# Mutating an antibody Fv against a helix-turn-helix domain protein

The target was a helix-turn-helix domain protein from Alphaproteobacteria.

Target sequence (residues cited without a prefix): MLAKMGQAQSSETTELRQAAGAWMREAREARGISQRELAKLLQLDYYTFISQLENGRGRIPPNRYRDWAEALGMDHKIFAKQLLMYYDPVTYEILFADDVTAAGHQEG

Starting Fv (heavy chain H: and light chain L:, each numbered sequentially): VH: QITLKESGPTLVKPTQTLTLTCTVSGFSLIAYLMNWIRQPPGKALEWLGVILTPIFIRYNAAFMSRLTITKDNSKNQVVLTMNNMDPVDTATYYCARNTGGIISSRFGYWGQGTLVTVSS VL: DIQMTQSPSSLSASVGDRVTITCKASQDISDNLAWYQQKPGKAPKLLIYDASTRATGVPDRFSGSGYGTDFTFTISSLQPEDIATYFCQQGGRYPVTFGQGTKLEIK

Folding the sequences together gives this model.
């Protein structure tokens, strides 16, 4: 028995943060830049924040989304929507997932 | 290099339960939307469903009463279970990854496909 | 669900010809449209996504255009290896839906 530490919702939040981190690392590597180079583009004092984010610790502050999108060479809307999926999947589903709204399918 | 491979091929009888395993490599499974898509012989592709996490799963309504998709990130596996199989479910079944880890469904990476035959 | 109506259902053309296939969505999907090539016994191969962006490694002769509900896929100069079935796919809304395909043969 290995995973006794977190609550079910804590465990799912951890998985989503790991998913976001893996996605960010792949985006950075696709651009061919190191964590240090990304930190310079973002004007961060230390690259360890990027290392922590890529390992699923913490989150990108919302007021920096535009800067991060530009540093990673991504469209701002695509970047923000992707992070919303990882950081707040409930809101993401409300805004972007198709609902079955036909009277017979919606449970009210 | 990114690879996806479905288990099989599989022969099942009507009413039996189908279980398919997609084994992946070359990417961090946890980060990506993973899909099951099938193609009956000579017909169009049919999307069955997608999973990112246990709380982010979508099924095609036509199949959702019979369909379960699960993901084991530690084993690099995505599993499809489909109950109450019928001969009309005979098809090639594919697992596919979204091209990016993102919201718009476009499938840049596919398994080779596995034939599922349902016959009495 | 969004229906994808593709035309023509089959097409025969000569090497070097310009080939055009159309796809119509029953609802506005913005640019969330992909085109795939599928050869017999093989998985689909993504050629075009976001209506007009070529996937990595796809030759320049393949192109796509459109926005909203009406989309066009073009092969500017048909090559012998382009014998295949071509599908459009909308990815803007669940469930993901595909066109019925256009079977392309070379005369």
């Amino acid at each position: 028995m290995l995973a006794k530490m977190g609550q079910a919702q804590s465990s799912e939040t951890t998985e989503l943060r790991q998913a976001a981190g893996a996605w960010m690392r792949e985006a950075r590597e696709a651009r061919g830049i190191s964590q240090r180079e990304l930190a310079k583009l973002l004007q961060l004092d230390y690259y360890t924040f990027i290392s922590q984010l890529e390992n699923g610790r913490g989150r990108i502050p919302p007021n920096r989304y535009r800067d991060w999108a530009e540093a990673l060479g991504m469209d701002h809307k695509i970047f923000a929507k992707q992070l919303l999926m990882y950081y707040d999947p409930v809101t993401y589903e409300i805004l972007f997932a198709d609902d079955v709204t036909a009277a017979g399918h919606q449970e009210g | 290099q990114i690879t996806l491979k479905e288990s099989g091929p599989t022969l099942v009888k009507p009413t039996q339960t189908l279980t398919l395993t997609c084994t992946v490599s070359g990417f961090s499974l946890i980060a990506y939307l993973m899909n099951w898509i099938r193609q009956p012989p000579g017909k169009a592709l049919e999307w069955l469903g997608v999973i990112l996490t246990p709380i982010f799963i979508r099924y095609n309504a036509a199949f959702m009463s019979r369909l379960t998709i699960t993901k084991d990130n530690s084993k690099n596996q995505v599993v499809l279970t489909m109950n109450n199989m019928d001969p009309v479910d005979t098809a090639t079944y594919y697992c596919a990854r979204n091209t990016g880890g993102i919201i718009s469904s476009r499938f840049g990476y596919w398994g080779q496909g596995t034939l599922v035959t349902v016959s009495s | 669900d969004i229906q994808m109506t593709q035309s023509p259902s089959s097409l025969s053309a000569s090497v070097g010809d310009r080939v055009t296939i159309t796809c119509k969505a029953s609802q506005d999907i913005s640019d969330n449209l992909a085109w795939y090539q599928q050869k017999p016994g093989k998985a689909p191969k993504l050629l075009i996504y976001d209506a007009s962006t070529r996937a990595t490694g796809v030759p320049d002769r393949f192109s796509g255009s459109g926005y909203g509900t009406d989309f066009t896929f073009t092969i500017s100069s048909l090559q012998p290896e382009d014998i295949a079935t071509y599908f459009c796919q909308q990815g803007g809304r669940y469930p993901v839906t595909f066109g019925q395909g256009t079977k392309l043969e070379i005369k």

All structures and binding outcomes here were computed, and none has been backed by experiment.

Trial 1. The variant carrying H:Gly100Leu and H:Ile103Phe was predicted to bind far more tightly than the starting design, and became the current lead. The start could not be placed reliably on the target, whereas now H:Leu100 lay against Trp23, Glu26 and Ala27. Also in CDR-H3, H:Phe103 met Ile78 and formed a backbone-to-backbone hydrogen bond with Thr101. The added nonpolar surface probably anchored the loop, though the credit belonged to the pair.

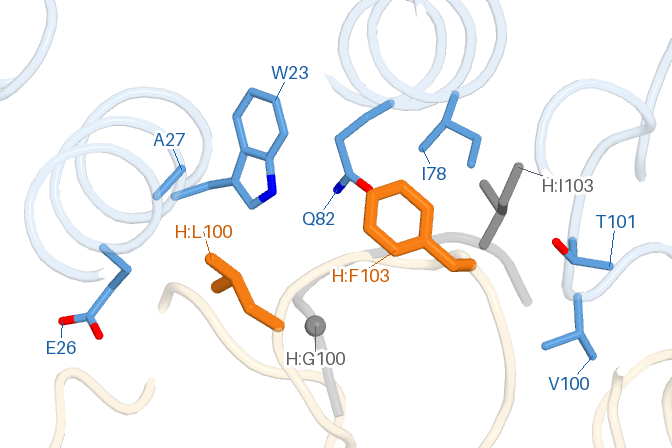
H:Gly100Leu and H:Ile103Phe, with old side chains in gray, new ones in orange, and target residues including Trp23, Glu26, Ile78 and Thr101 in blue. Dashes in these pictures mark polar contacts in a single prediction; the text follows the consensus of the predictions, so the two can differ.

Trial 2. With H:Tyr32Lys and H:Ile102Trp, predicted binding moved steeply downward. In CDR-H1, H:Tyr32 had rested on Glu26 and hydrogen-bonded to it. In CDR-H3, H:Ile102 had contacted Gln82, Met85 and Tyr92, with a backbone hydrogen bond to Gln82. The variant had no dependable binding geometry, and the damage could not be assigned to either mutation.

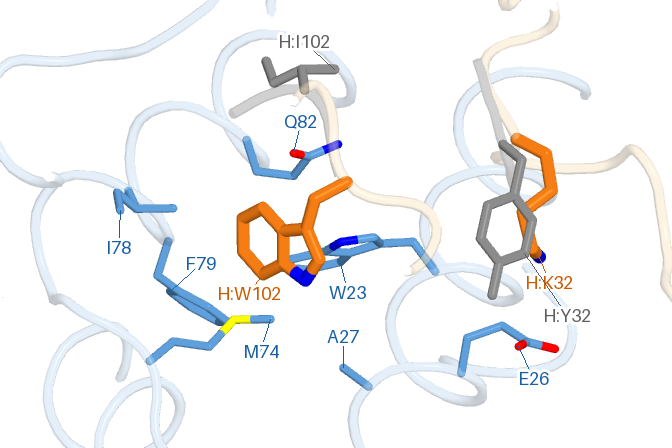
H:Tyr32Lys and H:Ile102Trp laid onto the earlier design's pose, with target Trp23, Glu26, Ile78 and Gln82.

Trial 3. Making H:Pro54Lys and H:Gly101Asn raised predicted binding greatly, and both were kept. In CDR-H2, H:Lys54 retained proline's contact with Glu15 and added a backbone hydrogen bond, plausibly because lysine has the amide hydrogen that proline lacks. H:Asn101 settled against Ile78, whereas glycine had only grazed Trp23 and Gln82. As the binder shifted, H:Thr53 reached Glu15, and backbone hydrogen bonds linked H:Ser28 to Glu26 and H:Leu100 to Trp23. These gains apparently outweighed H:Ile102 leaving Tyr92 and H:Phe103 leaving Ile78.

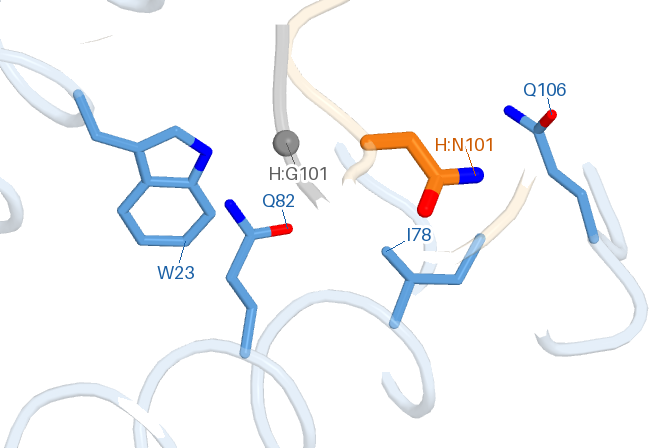
H:Gly101Asn with target Trp23, Ile78 and Gln82.

Trial 4. Between the current lead and the variant with H:Ile102Pro and L:Gly92Tyr, the lead was by far the better predicted binder. H:Pro102 still touched Gln82 but lost the backbone hydrogen bond, consistent with its missing amide hydrogen. In CDR-L3, L:Tyr92 merely exchanged a faint contact with Val100 for one with Thr101. The binder moved, also breaking the bonds from H:Ser28 to Glu26 and H:Leu100 to Gln82.

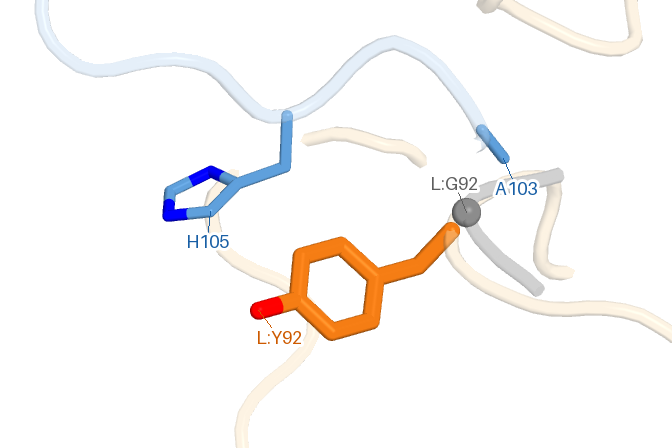
L:Gly92Tyr with target Ala103 and His105.

Trial 5. Introducing H:Phe103Trp gave much looser modelled binding. Phenylalanine had fitted against Lys81, Gln82 and Tyr92, while tryptophan kept only Lys81 of these and picked up Ile78. H:Thr53 also lost its packing against Glu15. The larger indole probably could not occupy the same space, so being aromatic was not enough.

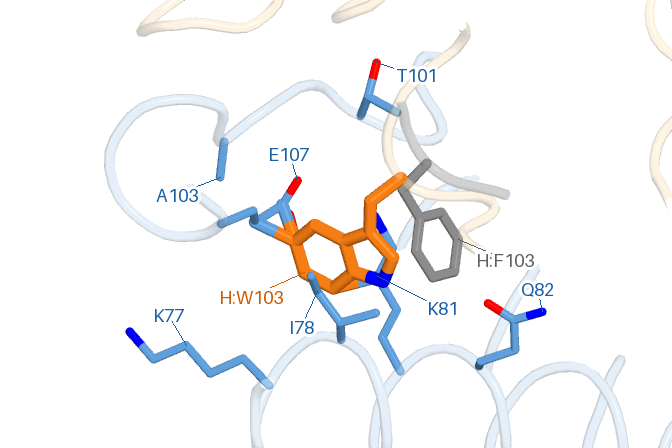
H:Phe103Trp with target Ile78, Lys81 and Gln82.

Trial 6. Once H:Thr53Val was in the sequence, predicted affinity was higher, and this variant became the current lead. The CDR-H2 threonine had contacted Glu15 and Leu16, and valine contacted only Glu15, so the contacts did not explain the gain. Replacing a hydroxyl with a methyl may have made the side chain less costly to bury.

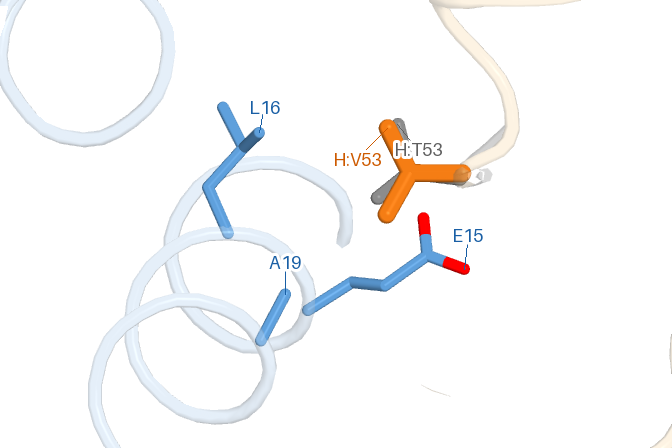
H:Thr53Val with target Glu15, Leu16 and Ala19.

Trial 7. Taken together, the reversions H:Val53Thr and H:Leu100Gly were predicted to leave binding far weaker than in the current lead. H:Thr53 regained Leu16, but H:Gly100 made no stable contact, giving up leucine's packing against Trp23, Glu26 and Ala27 and its backbone hydrogen bonds to Trp23 and Gln82. Threonine was already the less favored residue at H:53, and a more flexible CDR-H3 without its leucine probably compounded that cost.

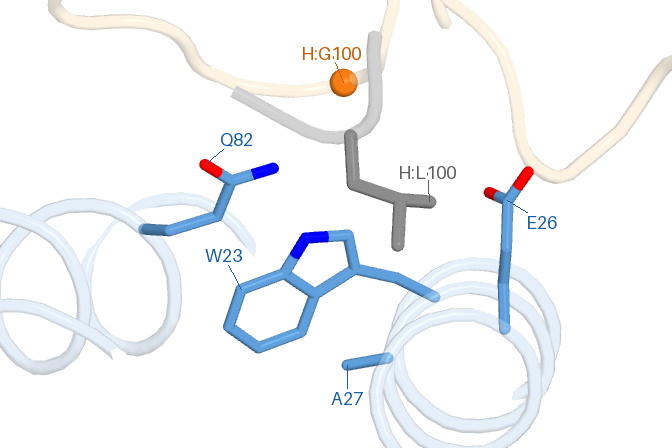
H:Leu100Gly with target Trp23, Glu26, Ala27 and Gln82.

Trial 8. For H:Ile30Arg with H:Leu100Ile, the direction of predicted binding was downward. In CDR-H1, H:Arg30 added a hydrogen bond to Gln18 and traded Ala19 for Ala22. H:Ile100 lost Ala27 and the backbone bond to Trp23, while H:Ile102 lost its bond to Gln82. Isoleucine branches nearer the backbone than leucine does, which may have disturbed CDR-H3, although the arginine could also have contributed.

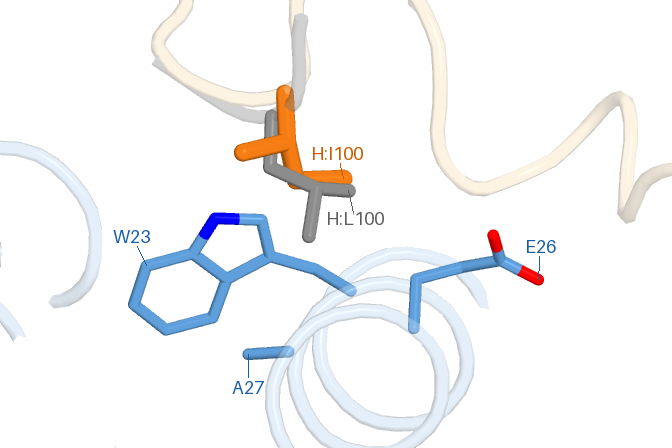
H:Leu100Ile with target Trp23, Glu26 and Ala27.

Trial 9. When H:Lys54Ser and H:Arg58Lys were made, predicted binding stayed about level, and neither was kept. H:Ser54 preserved the backbone hydrogen bond to Glu15 and added another hydrogen bond to it. Farther along CDR-H2, H:Arg58 had only brushed Val100, Ala102 and Ala103, and lysine found no lasting partner. The backbone at H:54 may therefore have mattered more than its side chain.

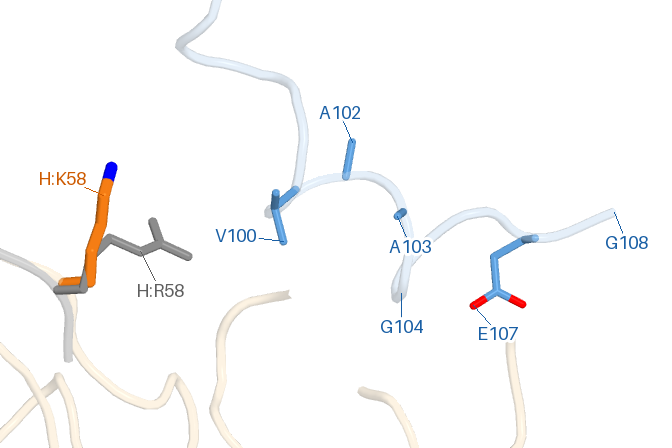
H:Arg58Lys with target Val100, Ala102 and Ala103.

Trial 10. Of the current lead and its H:Tyr32Lys variant, the lead was much the stronger predicted binder. Lysine formed a salt bridge with Glu26 in place of tyrosine's hydrogen bond and packing. The binder shifted, H:Ser28 let go of Glu26, and H:Lys54 lost its bond to Glu15, with new packing elsewhere failing to compensate. The ring probably helped position the binder in a way that a flexible, charged chain could not.

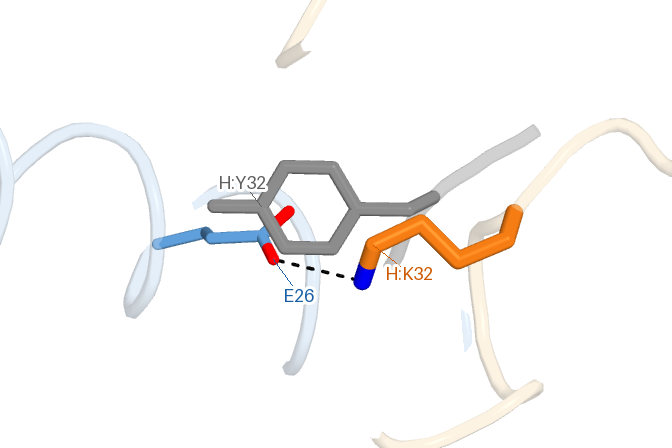
H:Tyr32Lys with target Glu26.

Trial 11. Introducing H:Arg58Phe left computed binding roughly steady, and the current lead was retained. The ring rested against His105, replacing arginine's glancing contacts with Val100, Ala102 and Ala103. Such a different side chain having so little effect suggested that this position contributed little.

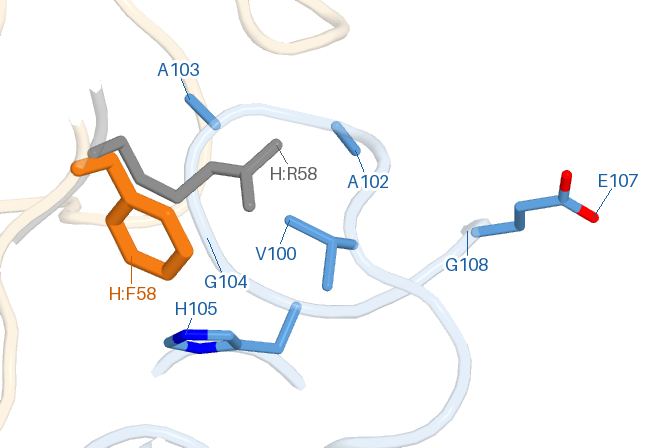
H:Arg58Phe with target Val100, Ala102, Ala103 and His105.

Trial 12. With H:Phe56Leu and H:Phe103Gln in place, expected affinity was lower. In CDR-H2, H:Leu56 maintained the contact with Met85, but H:Gln103 left Lys81, Gln82 and Tyr92 for Ile78. The repositioned binder gained contacts through H:Leu52 and H:Arg58, yet lost the backbone bonds from H:Lys54 to Glu15 and H:Leu100 to Trp23. Losing the ring at H:103 seemed the likelier cause, though it was not tested alone.

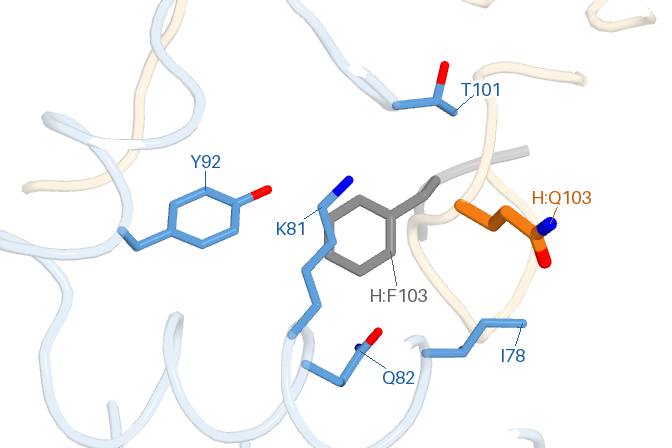
H:Phe103Gln with target Ile78, Lys81, Gln82 and Tyr92.

Trial 13. The variant combining H:Ile55Asn and H:Ile102Val was expected to bind far less tightly than the current lead. In CDR-H2, H:Ile55 had nestled among Glu12, Leu16 and Pro89, which the polar asparagine scarcely reached. H:Val102 kept its interactions with Gln82 and added Met85. This pointed to lost nonpolar packing at H:55, without ruling out a cost from the valine.

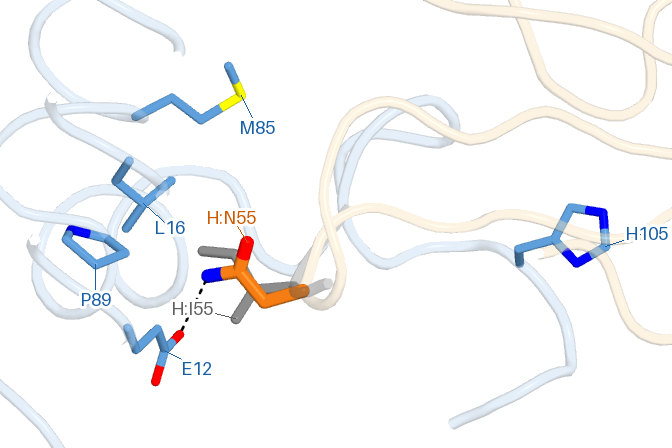
H:Ile55Asn with target Glu12, Leu16 and Pro89.

Trial 14. H:Phe56Tyr with H:Ile102Arg sent predicted binding sharply downward. H:Tyr56 still lay against Met85, and H:Arg102 touched Gln82 and Met85 but lacked the backbone hydrogen bond to Gln82. The shifted pose gained a salt bridge between H:Arg58 and Glu93, which did not offset the loss. Both mutations brought polar groups toward the nonpolar Met85, where shedding water may have been costly.

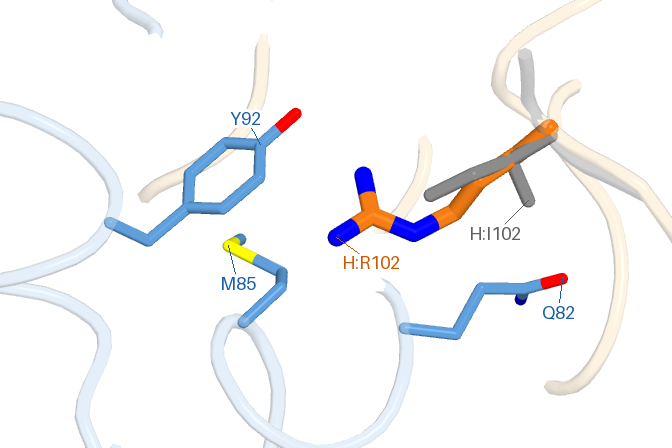
H:Ile102Arg with target Gln82, Met85 and Tyr92.

Trial 15. Making H:Arg58Asn and H:Asn101Leu lowered predicted binding. H:Asn58 only skimmed Asp98, and H:Leu101 contacted Ile78 as asparagine had. Contacts were even gained elsewhere, including a backbone hydrogen bond between L:Gly92 and target Val100, so they offered no explanation for the decline.

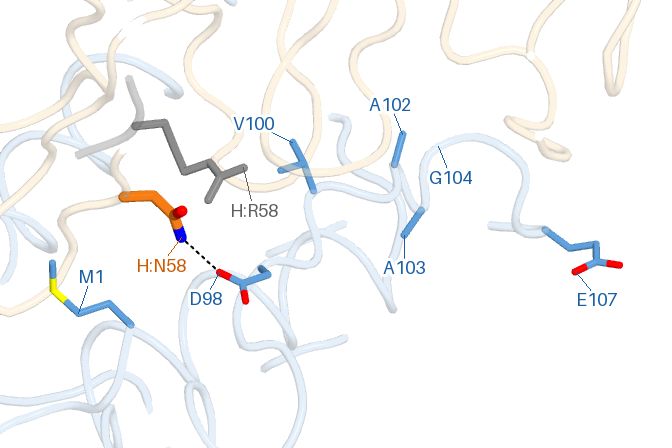
H:Arg58Asn with target Asp98, Val100, Ala102 and Ala103.

Trial 16. Set beside the variant with H:Arg58Lys and H:Asn101Tyr, the current lead remained the better predicted binder. In a shifted pose, H:Lys58 formed a salt bridge with Glu93, and H:Tyr101 reached Met74 as well as Ile78. Again, the contacts did not account for the result. Since changes at H:58 had been tolerated in trials 9 and 11, the larger, less polar replacements at H:101 were the likelier liability here and in trial 15.

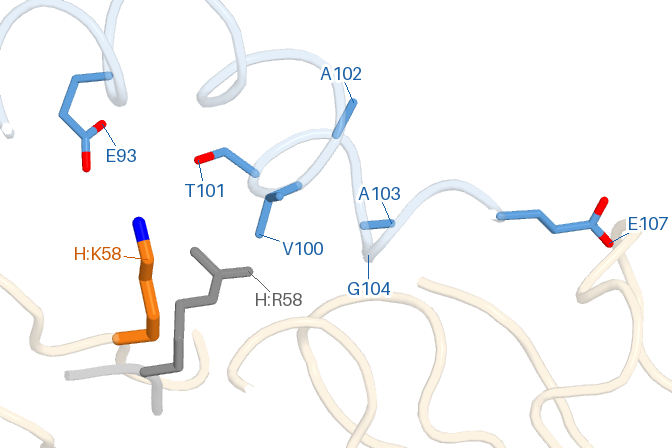
H:Arg58Lys with target Glu93, Val100, Ala102 and Ala103.

Trial 17. Once H:Ala31Leu was present, predicted affinity was far lower. The CDR-H1 alanine had sat against Ala22 on a target helix, and with leucine the binder could no longer be placed with confidence. Two facing alanines allow a close approach, so there was probably no room for the longer side chain.

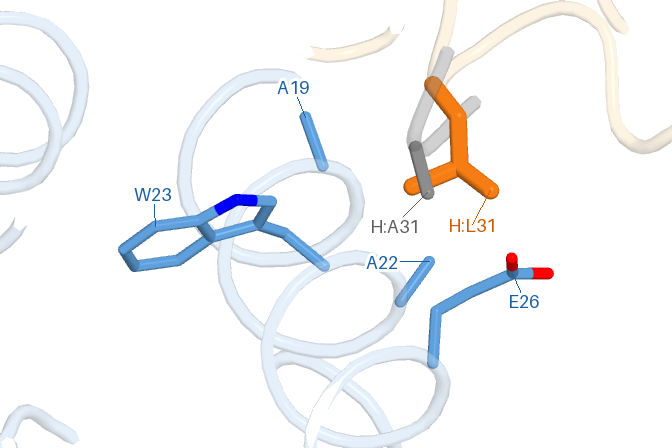
H:Ala31Leu with target Ala19, Ala22, Trp23 and Glu26.

The best design overall was the lead from trial 6, carrying H:Thr53Val, H:Pro54Lys, H:Gly100Leu, H:Gly101Asn and H:Ile103Phe. Its interface was modelled with confidence, and it was predicted to bind far better than the start.

Final sequence: VH: QITLKESGPTLVKPTQTLTLTCTVSGFSLIAYLMNWIRQPPGKALEWLGVILVKIFIRYNAAFMSRLTITKDNSKNQVVLTMNNMDPVDTATYYCARNTLNIFSSRFGYWGQGTLVTVSS VL: DIQMTQSPSSLSASVGDRVTITCKASQDISDNLAWYQQKPGKAPKLLIYDASTRATGVPDRFSGSGYGTDFTFTISSLQPEDIATYFCQQGGRYPVTFGQGTKLEIK

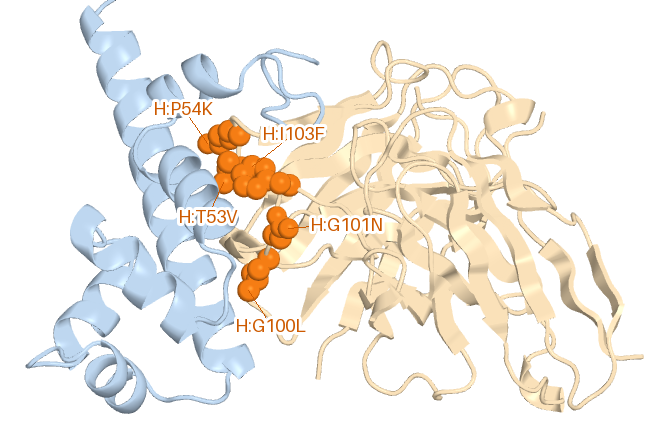
The whole final complex, with the target in pale blue, the binder in pale orange, and side chains that differ from the start as orange spheres.

The predictions favored an interface carried by the heavy chain against the target's helices, with the light chain adding only L:Arg93 against Val100. In CDR-H3, they favored leucine at H:100 against Trp23, Glu26 and Ala27, a small polar asparagine at H:101 beside Ile78, isoleucine at H:102 with its backbone bonded to Gln82, and phenylalanine at H:103 against Lys81, Gln82 and Tyr92. The preferences at H:100 to H:102 rested on paired mutations and were therefore less certain.

In CDR-H1, the predictions favored a small alanine at H:31 facing Ala22 and a tyrosine at H:32 on Glu26. In CDR-H2, they favored valine at H:53 and, again from paired mutations, a backbone able to hydrogen-bond to Glu15 at H:54 and a nonpolar isoleucine at H:55 against Leu16 and Pro89. H:Phe56 covered Met85, while H:58 appeared tolerant of change.

The clearest changes to avoid were extra bulk at H:31 or H:103 and lysine at H:32. Variants that replaced H:Ile55, H:Leu100, H:Asn101 or H:Ile102 also lost predicted affinity. Overall, the predictions favored closely fitting side chains and intact backbone hydrogen bonds over added salt bridges.